The target was the beta subunit of stonustoxin, a fish venom protein, represented here by a sequence that may cover only one domain. The binding site lay across the strands and adjoining loops of its fold, mixing aromatic and aliphatic surface with charged side chains.

Target sequence: MLVKEDQSRPDHPERFDHQDQVLCREGLTGRCYWEVERSGGVEIGVTYRGITRRGWGDDSRLGGNNKSWRLHCNDKGYTAWYNSSYTSIRLPPPVSTRVGVYVDRPAGSLSFYRVSPGVGGSSDTLTHIHTFWTTFTQEDLLPGFGFYGSGSSASLCGL

Starting antibody Fv: VH: QVQLVQSGAEVKKPGASVKVSCKGSGYLIRYSSIHWVRQAPGQRLEWIGEIIPIIGTPYYNQKFKGRVTLTVDISASTAYMELSSLRSEDTAVYYCARINLARPGLGGLDVWGQGTLVTVSS VL: DVVMTQSPLSLPVTPGEPASISCRSSQSLLKSDGYTYLNWYLQKPGQSPQLLIYGVSNRASGVPDRFSGSGSGTDFTLKISRVEAEDVGVYYCMQNAETPVTFGQGTKVEIK

Folding the sequences together gives this model.
Amino acid sequence: MLVKEDQSRPDHPERFDHQDQVLCREGLTGRCYWEVERSGGVEIGVTYRGITRRGWGDDSRLGGNNKSWRLHCNDKGYTAWYNSSYTSIRLPPPVSTRVGVYVDRPAGSLSFYRVSPGVGGSSDTLTHIHTFWTTFTQEDLLPGFGFYGSGSSASLCGL
Amino acid sequence: QVQLVQSGAEVKKPGASVKVSCKGSGYLIRYSSIHWVRQAPGQRLEWIGEIIPIIGTPYYNQKFKGRVTLTVDISASTAYMELSSLRSEDTAVYYCARINLARPGLGGLDVWGQGTLVTVSS
Amino acid sequence: DVVMTQSPLSLPVTPGEPASISCRSSQSLLKSDGYTYLNWYLQKPGQSPQLLIYGVSNRASGVPDRFSGSGSGTDFTLKISRVEAEDVGVYYCMQNAETPVTFGQGTKVEIK
């Protein structure tokens, strides 16, 4: 489980020195699908390993540059970010705390889904949130998370 | 334990259709891509196609020239393969198998169904 | 279609001795993501296929250390360092680099 804690700031090349963000160590290849269970406001992203790790600027923020993509998630909705551009996505109720993420490197897509729990023994329902289209390079591509608001947390399912 | 459980054997006449089901047990099929593979008696494994349940997109071996339809019911955690205009050479064991999308990096077909024998005879 | 060619097609073995199976593809299985899409399967008599090796050399869960895979580009090898009686069956290589996915002819491993 990942939480909004200031990562103790030993100066390390792979840690962000200012952004409240973490990256997973293992790279994404081929086609991958995982789910994130959140509490509070979180940012769910994918980035090339070579993203800048220093400073407060957009060049180190998930979705703030051309090396990374993010979905900003809270109880009010979703905002998809790439290269400091955004799209707001509102879905009808009910609100969900679970997001599915699908990466297809060969096809050049990164897609996000709201995963809503089944009611009365029904299975979960998936609703499309957004798809980014791009040509992925050969650089390592990593899942990443940002946190905002006190007490935010995220848990990975499927990884 | 993770399993793929297929529907039972079928006997069909030429020109008919068959629909084979493949249900995930112990996991949800949305975490995987589902492949269909057949094996005629004494022959090698032959790939029919795959479907990615999360997006619903099928990919087909062109050999089957629109005779095959792959579908998925996410709520039932079940994939289906329908093969139409059956011929005697379609007599084979039909397998479903998964690639696990929930792991980093690409794995192989790590879980296979038990197989469904389809016999096409006049 | 990518043609997968196995050699030998029949491999009688003595338990305790090594075995080696060759697989050649008609084109490179290395893709732009840096991954080589070559897998090995064993189909024991009367059973569904089971995954042995993925990505040329990675053993699937529960596969004994006596199985190893190697190779690159278009030439690949599966080795069994010491064959056991439970290793009999038909071995298949498979590529998933290009659609359609294709398998080799199979190599039948039997005890002499």
């Amino acid at each position: 489980m990942l939480v909004k804690e200031d990562q103790s700031r030993p100066d390390h090349p792979e840690r962000f020195d200012h952004q409240d963000q973490v990256l997973c160590r293992e790279g994404l290849t081929g086609r991958c699908y995982w789910e994130v269970e959140r509490s509070g406001g979180v940012e769910i992203g994918v980035t090339y390993r070579g993203i800048t790790r220093r400073g407060w600027g957009d060049d180190s923020r998930l979705g703030g540059n051309n090396k990374s993509w993010r979905l900003h998630c809270n109880d009010k909705g979703y905002t998809a970010w790439y290269n400091s551009s955004y799209t707001s996505i509102r879905l009808p109720p009910p609100v969900s705390t679970r997001v599915g993420v699908y990466v297809d490197r060969p096809a050049g897509s990164l897609s996000f889904y709201r995963v809503s729990p089944g009611v009365g023994g029904s299975s979960d329902t998936l609703t499309h949130i957004h798809t980014f289209w791009t040509t992925f390079t050969q650089e390592d591509l990593l899942p990443g998370f940002g946190f905002y608001g006190s007490g935010s947390s995220a848990s990975l399912c499927g990884l | 334990q993770v399993q793929l459980v297929q529907s039972g054997a079928e006997v069909k006449k030429p020109g008919a259709s068959v629909k084979v089901s493949c249900k995930g047990s112990g996991y949800l099929i949305r975490y995987s891509s589902i492949h269909w593979v057949r094996q005629a008696p004494g022959q090698r494994l032959e790939w029919i196609g795959e479907i990615i349940p999360i997006i619903g997109t099928p990919y087909y071996n062109q050999k089957f020239k629109g005779r095959v339809t792959l579908t998925v019911d996410i709520s039932a955690s079940t994939a289906y393969m329908e093969l139409s205009s059956l011929r005697s050479e379609d007599t084979a064991v039909y397998y479903c198998a998964r690639i696990n999308l929930a792991r980093p990096g690409l794995g192989g077909l790590d879980v296979w169904g038990q197989g469904t024998l389809v016999t096409v005879s006049s | 279609d990518v043609v997968m060619t196995q050699s030998p097609l029949s491999l009688p073995v003595t338990p305790g001795e090594p075995a080696s199976i060759s697989c050649r593809s008609s084109q490179s299985l290395l893709k732009s993501d840096g991954y080589t899409y070559l897998n090995w399967y064993l189909q024991k008599p009367g059973q569904s296929p089971q995954l042995l090796i993925y990505g040329v050399s990675n053993r699937a869960s529960g596969v004994p250390d006596r199985f190893s895979g190697s190779g690159s580009g278009t030439d690949f090898t599966l080795k069994i360092s010491r064959v056991e009686a439970e290793d009999v069956g038909v071995y298949y290589c498979m590529q998933n680099a290009e659609t359609p996915v294709t398998f080799g002819q199979g190599t039948k491993v039997e005890i002499k």

All structures and effects on binding described here came from a structure prediction model, with no laboratory measurement behind them. H: and L: mark the antibody's heavy and light chains, target residues have no prefix, and numbering is sequential along each chain.

At the start, H:R30 formed salt bridges with E35 and D124, and H:E50 formed one with R31. Isoleucines in CDR-H2 surrounded Y102, while H:L101 in CDR-H3 lay along R31, C32 and Y33. Each step mutated the baseline, the best design up to that point, and was compared with it.

## Step 1: H:R30E and H:Y31W

Together, H:R30E and H:Y31W in CDR-H1 were predicted to be severely damaging. The variant could not be placed reliably, so its contacts were unknown. Glutamate would probably repel E35 and D124, the arginine's partners, and tryptophan lacks the hydroxyl with which tyrosine could hydrogen-bond to E35.

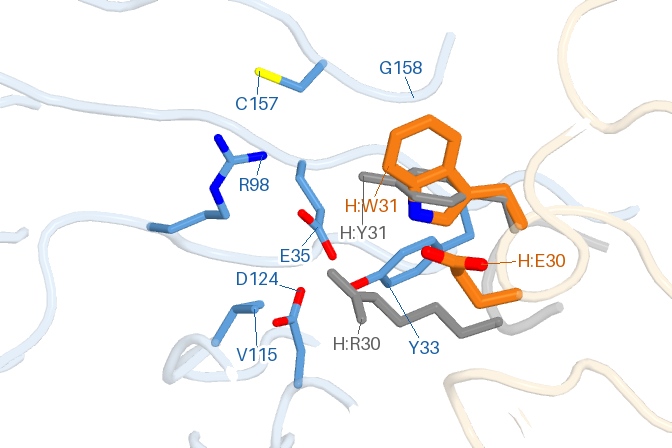
H:R30E and H:Y31W near Y33, E35 and D124, with old side chains in gray, new ones in orange and target residues in blue. Each close-up shows one of several predicted models, with close polar atoms joined by dashes; only those that persist from model to model count as bonds in the text.

## Step 2: H:Y31A and H:A102Q

H:Y31A with H:A102Q was predicted to boost binding, and the pair entered the baseline. Alanine gave up the tyrosine's contacts with Y33, E35 and G158 and touched L159, while CDR-H3 position H:102 shifted from G158 to L159. H:L28 also gained a backbone hydrogen bond to L159. Removing the ring may have let the target's C-terminus settle closer, although neither mutation was tested alone.

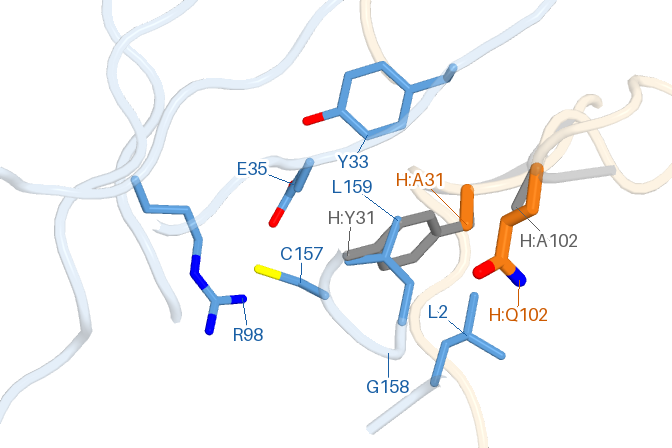
H:Y31A and H:A102Q beside Y33, E35, G158 and L159.

## Step 3: H:I54V and H:G107T

The variant carrying H:I54V and H:G107T was superior by the score and became the baseline. In CDR-H2, valine kept the isoleucine's contacts with Y33, Y113 and L126 but lost Y102. Position H:107 in CDR-H3 made no consistent contact before or after. Elsewhere, H:P104 met C32, and L:D33 lost its hydrogen bond to G30 and its contact with R105. These shifts did not clearly explain the gain.

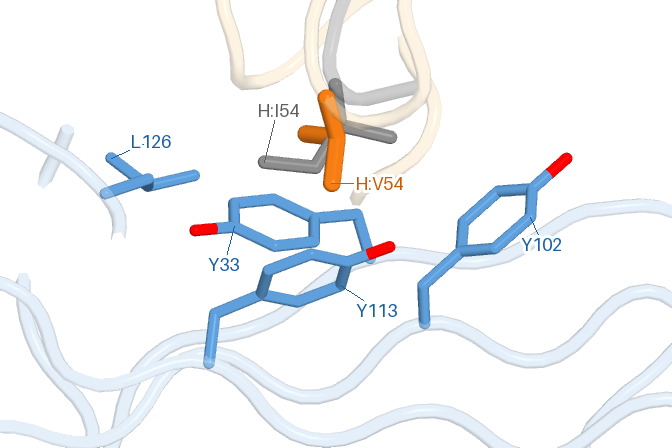
H:I54V among Y33, Y102, Y113 and L126.

## Step 4: H:R30K and H:L101W

Combining H:R30K with H:L101W was predicted to diminish binding sharply, and no dependable complex emerged. Lysine kept the charge but may have bridged E35 and D124 less well than arginine's broad guanidinium group. Tryptophan may also have been too bulky for the leucine's place along the strand.

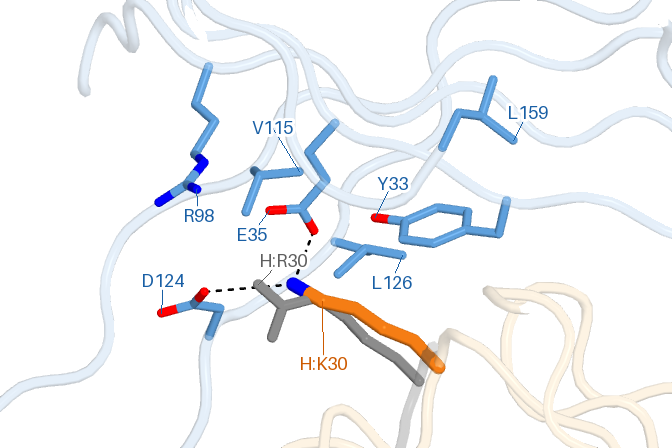
H:R30K with Y33, E35, D124 and L126.

## Step 5: H:R30I, H:I52L and H:P104T

H:R30I, H:I52L and H:P104T gave a design far inferior by the score. Of the arginine's partners, isoleucine retained only L126, and the backbone bond from H:L28 to L159 also disappeared. H:L52 still touched R31 and Y102, while H:T104 left C32 for L28 and hydrogen-bonded to the G27 and T29 backbone. The lost salt bridges probably outweighed those new bonds.

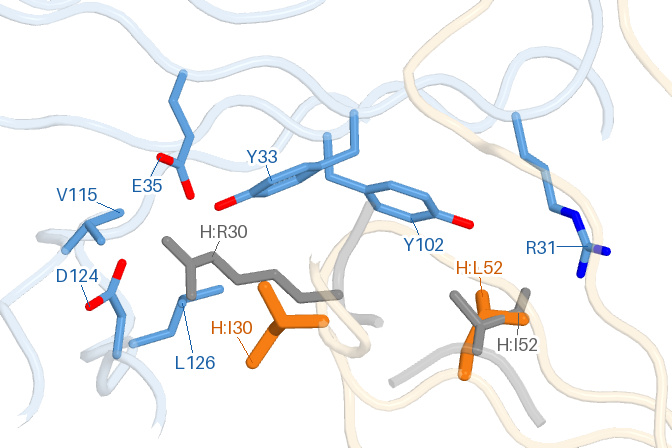
H:R30I and H:I52L near R31, E35, Y102 and D124.

## Step 6: H:E50R, H:V54A and L:D33Y

The set H:E50R, H:V54A and L:D33Y was predicted to be highly damaging, and its placement was uncertain. Arginine would turn the salt bridge with R31 into a meeting of positive charges, and alanine would cover less of Y33, Y113 and L126. L:D33 in CDR-L1 had only grazed T29 and G30.

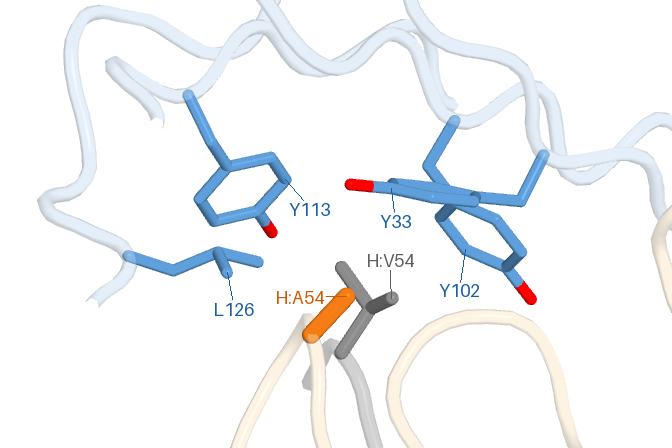
H:V54A facing Y33, Y102, Y113 and L126.

## Step 7: H:I52T, H:L101E and H:G105Y

Predicted binding diminished greatly with H:I52T, H:L101E and H:G105Y. No reliable structure resulted, but the first two mutations put polar groups where hydrocarbon had rested against R31, C32, Y33 and Y102, a plausible cost. The third added a large ring to CDR-H3 where glycine had skimmed T29.

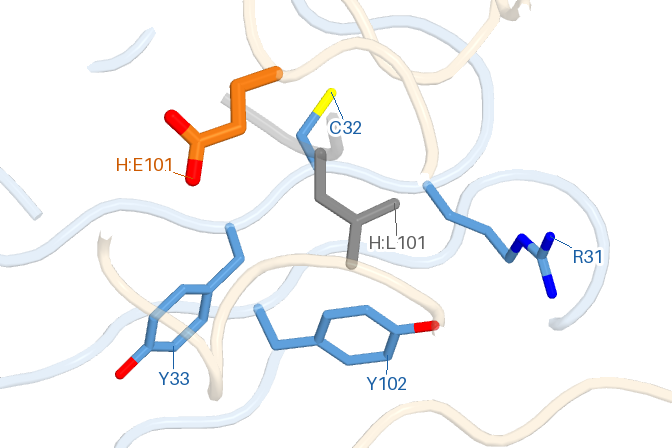
H:L101E laid onto the earlier design's pose, beside R31, C32, Y33 and Y102.

## Step 8: H:G26I and H:R30F

By the score, H:G26I with H:R30F was far inferior, and its binding geometry was unresolved. Phenylalanine could not replace the salt bridges to E35 and D124. Isoleucine might also have strained CDR-H1, where the flexible glycine had only brushed L159.

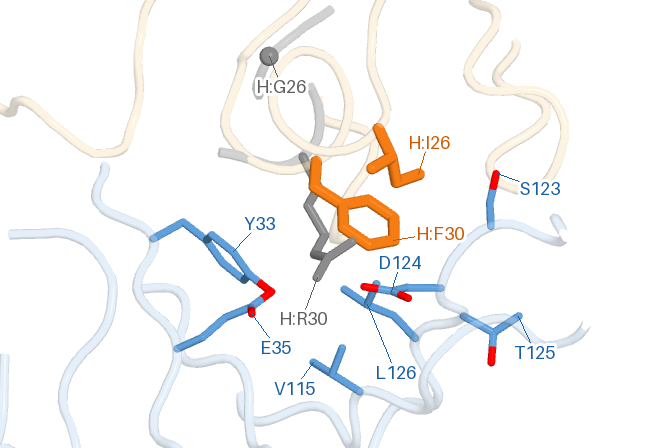
H:G26I and H:R30F with Y33, E35, S123 and D124.

## Step 9: H:G26R, H:E50D and H:P104L

H:G26R, H:E50D and H:P104L were together predicted to be strongly damaging. The contacts gave little explanation: H:R26 gained a salt bridge to D124, H:D50 kept the one to R31, and H:L104 reached E26 and L28 as well as C32. The backbone bond from H:L28 to L159 was lost. Replacing a glycine and a proline may have disturbed the loops' preferred shapes.

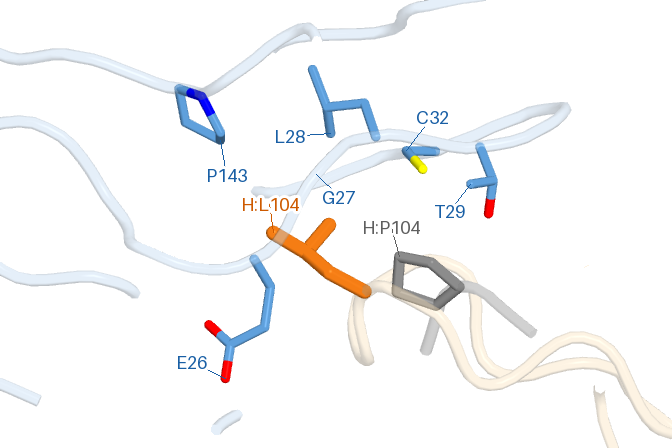
H:P104L next to E26, L28 and C32.

## Step 10: H:R30W and L:Y35N

The pairing of H:R30W and L:Y35N was inferior by the score. Tryptophan stayed against Y33, D124 and L126 and hydrogen-bonded to Y33 and E35, but formed no salt bridges. In CDR-L1, asparagine replaced the tyrosine's packing against T29 with a hydrogen bond, while H:L28 and H:A31 lost hold of L159. Partial mimicry of arginine may explain why this loss was smaller than in the preceding H:R30 variants.

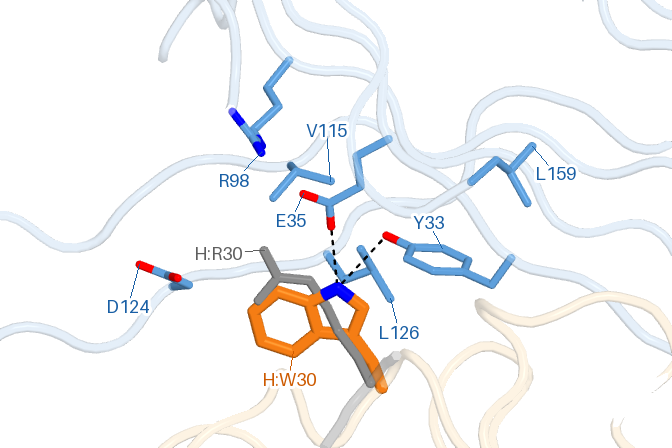
H:R30W beside Y33, E35, D124 and L126.

## Step 11: H:E50Q, H:L101T and L:D33L

Introducing H:E50Q, H:L101T and L:D33L was predicted to diminish binding severely, leaving no trustworthy arrangement to inspect. Glutamine removed the charge opposite R31, and threonine offered the strand less hydrophobic surface. Both seemed likelier causes than the mutation at the peripheral L:D33.

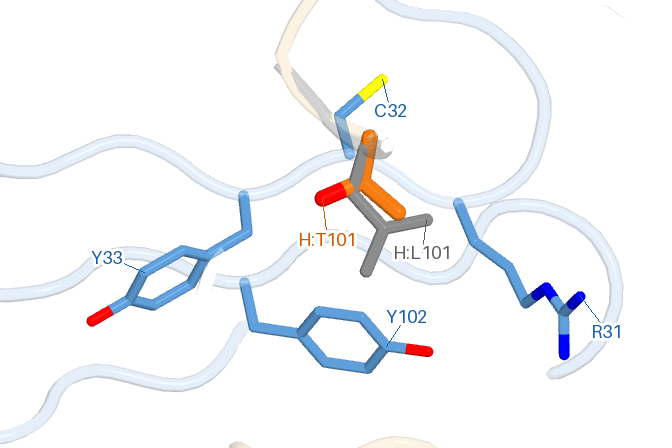
H:L101T superimposed on the earlier design's pose, near R31, C32 and Y33.

## Step 12: H:E50D, H:I52E and H:P104Y

With H:E50D, H:I52E and H:P104Y, the design was much inferior by the score. Aspartate still paired with R31, but H:E52 lost that residue and touched only Y102. H:Y104 left C32 for E26, and H:L28 and H:A31 released L159. New light-chain contacts with G30 and Q138 did not compensate, perhaps because a charge in the hydrophobic CDR-H2 patch was costly.

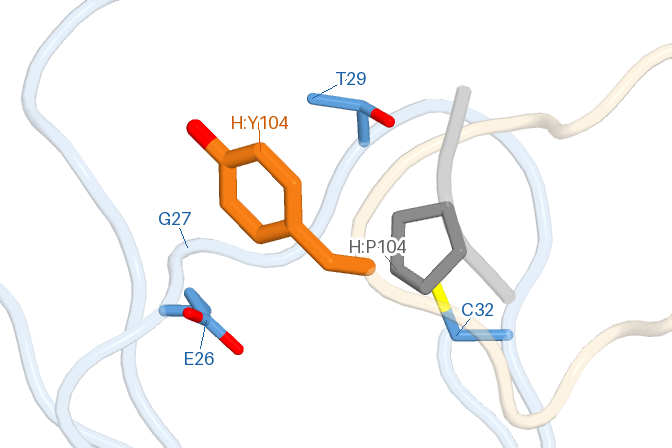
H:P104Y with E26, G27, T29 and C32.

## Step 13: H:L28P, H:Q102A and L:D33L

H:L28P, H:Q102A and L:D33L were predicted to be advantageous, and all three joined the baseline from step 3. Proline, lacking a backbone NH, packed against L159 in place of the earlier hydrogen bond, and the restored H:A102 still touched L159. L:L33 lay against R105 and Q138, and L:S32 gained a backbone hydrogen bond with Q138. H:V54 reached Y102 and H:I74 met L126, although packing was lost between H:L101 and Y33 and between L:Y35 and T29. A better-seated CDR-L1 may have helped, but no mutation was isolated, and L:D33L had not rescued step 11.

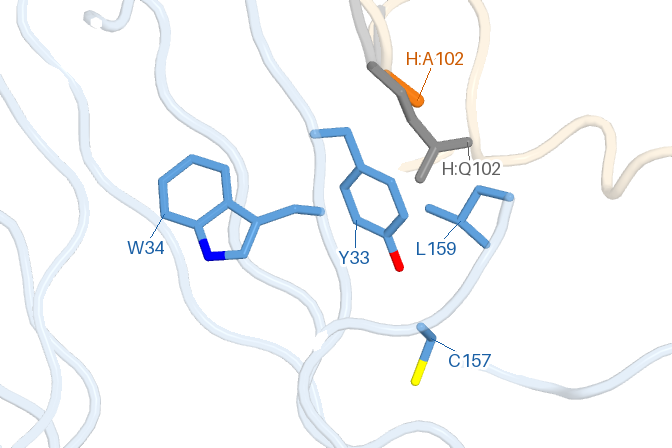
H:Q102A near Y33, W34, C157 and L159.

## Step 14: H:I52V and L:S32A

H:I52V and L:S32A were predicted to be tolerated, with essentially no change, so the baseline stood. Valine kept Y102 but lost R31, and L:A32 only brushed Q138, without the hydrogen bond. Neither lost contact appeared essential.

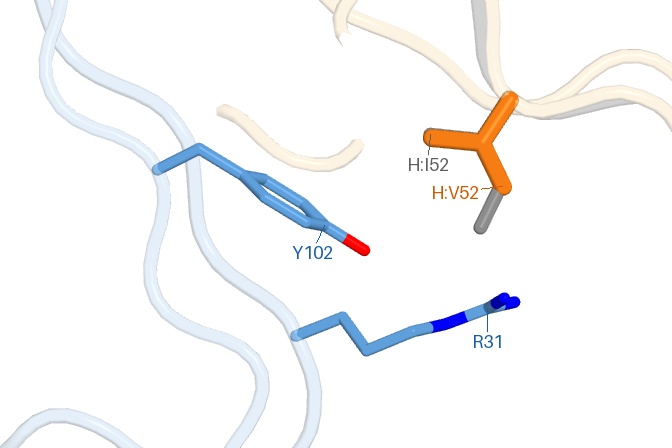
H:I52V beside R31 and Y102.

## Step 15: L:K31N and L:Y37R

The variant with L:K31N and L:Y37R was about level by the score and was not carried forward. Neither CDR-L1 position engaged the target consistently before or after, which probably explained the tolerance. L:Y35 regained its contact with T29 without evident benefit.

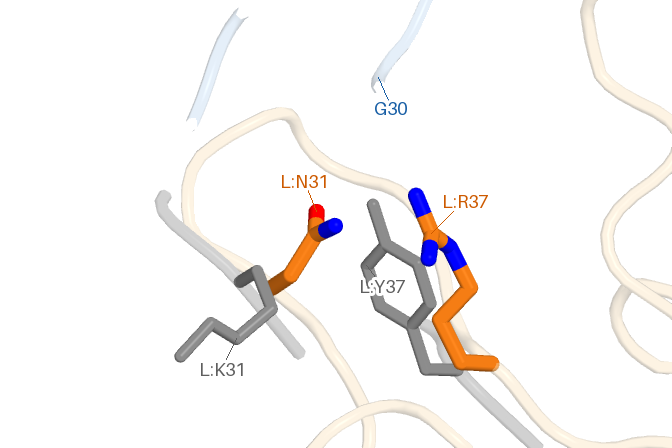
L:K31N and L:Y37R shown with G30.

## Step 16: H:H35D, H:V54L and H:L101Y

H:H35D, H:V54L and H:L101Y were predicted to be very damaging, and the complex could not be modelled with confidence. Leucine may have crowded the patch formed by Y33, Y102, Y113 and L126, while tyrosine may have upset the backbone pairing with Y33. H:H35 had made no regular target contact, so any effect there was probably indirect.

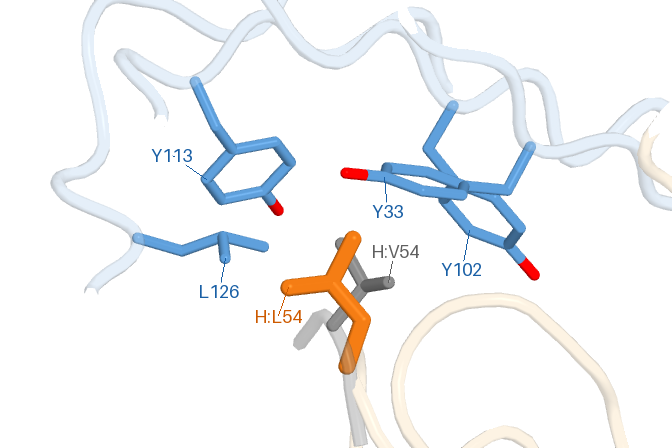
H:V54L amid Y33, Y102, Y113 and L126.

## Step 17: H:R30Y, H:E50R and H:L101F

The combination of H:R30Y, H:E50R and H:L101F was predicted to diminish binding drastically, and it yielded no credible placement. It removed the charged partners of E35, D124 and R31 and put a ring where leucine had fitted the strand. Any of these could have contributed.

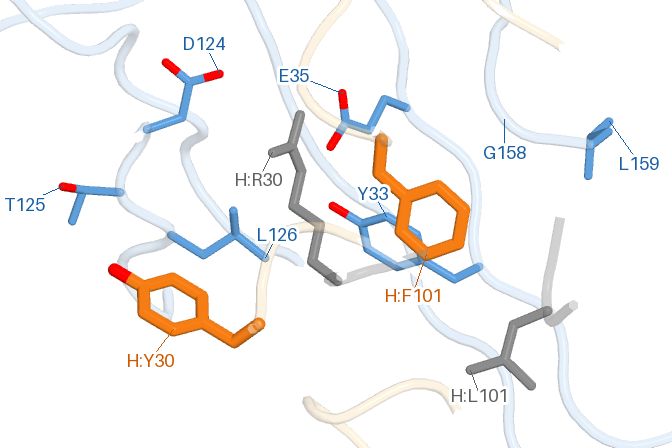
H:R30Y and H:L101F with Y33, E35, D124 and L126.

## The resulting design and the target's preferences

The best design overall came from step 13 and was far superior to the start by the score, with a confidently predicted interface. It carried H:L28P, H:Y31A, H:I54V, H:G107T and L:D33L.

Final sequence: VH: QVQLVQSGAEVKKPGASVKVSCKGSGYPIRASSIHWVRQAPGQRLEWIGEIIPVIGTPYYNQKFKGRVTLTVDISASTAYMELSSLRSEDTAVYYCARINLARPGLTGLDVWGQGTLVTVSS VL: DVVMTQSPLSLPVTPGEPASISCRSSQSLLKSLGYTYLNWYLQKPGQSPQLLIYGVSNRASGVPDRFSGSGSGTDFTLKISRVEAEDVGVYYCMQNAETPVTFGQGTKVEIK

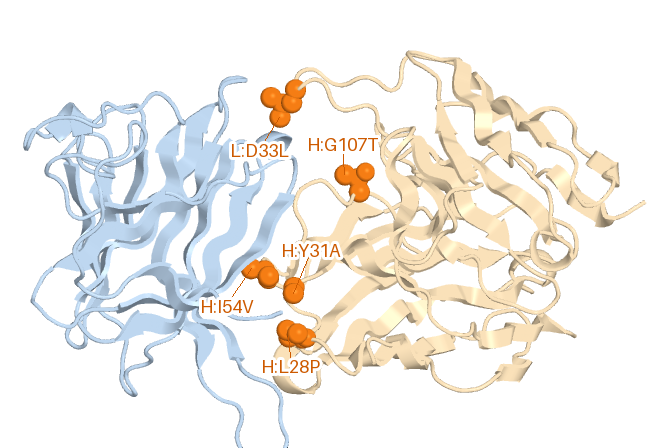
The whole final complex, with the target in pale blue, the binder in pale orange and side chains that differ from the start as orange spheres.

The predictions favored an aliphatic core flanked by complementary charges: arginine at H:30 for E35 and D124, and glutamate at H:50 for R31. The core used modest branched side chains at H:52, H:54 and H:55 around Y102, leucine at H:101 with its backbone bonded to Y33, and proline at H:104 against C32. At the edges, the preferred design had compact residues at H:28, H:31 and H:102 around L159, and leucine at L:33 against R105 and Q138. Positions L:31, L:32 and L:37 accepted the mutations tried.

The predictions disfavored every variant that replaced H:R30, H:E50, H:L101 or H:P104, even with lysine at H:30 or aspartate at H:50. They also argued against polar residues at H:52, alanine or leucine at H:54, and large side chains at H:26. Because mutations always came in groups, these preferences remained inferences, firmest where several different replacements pointed the same way.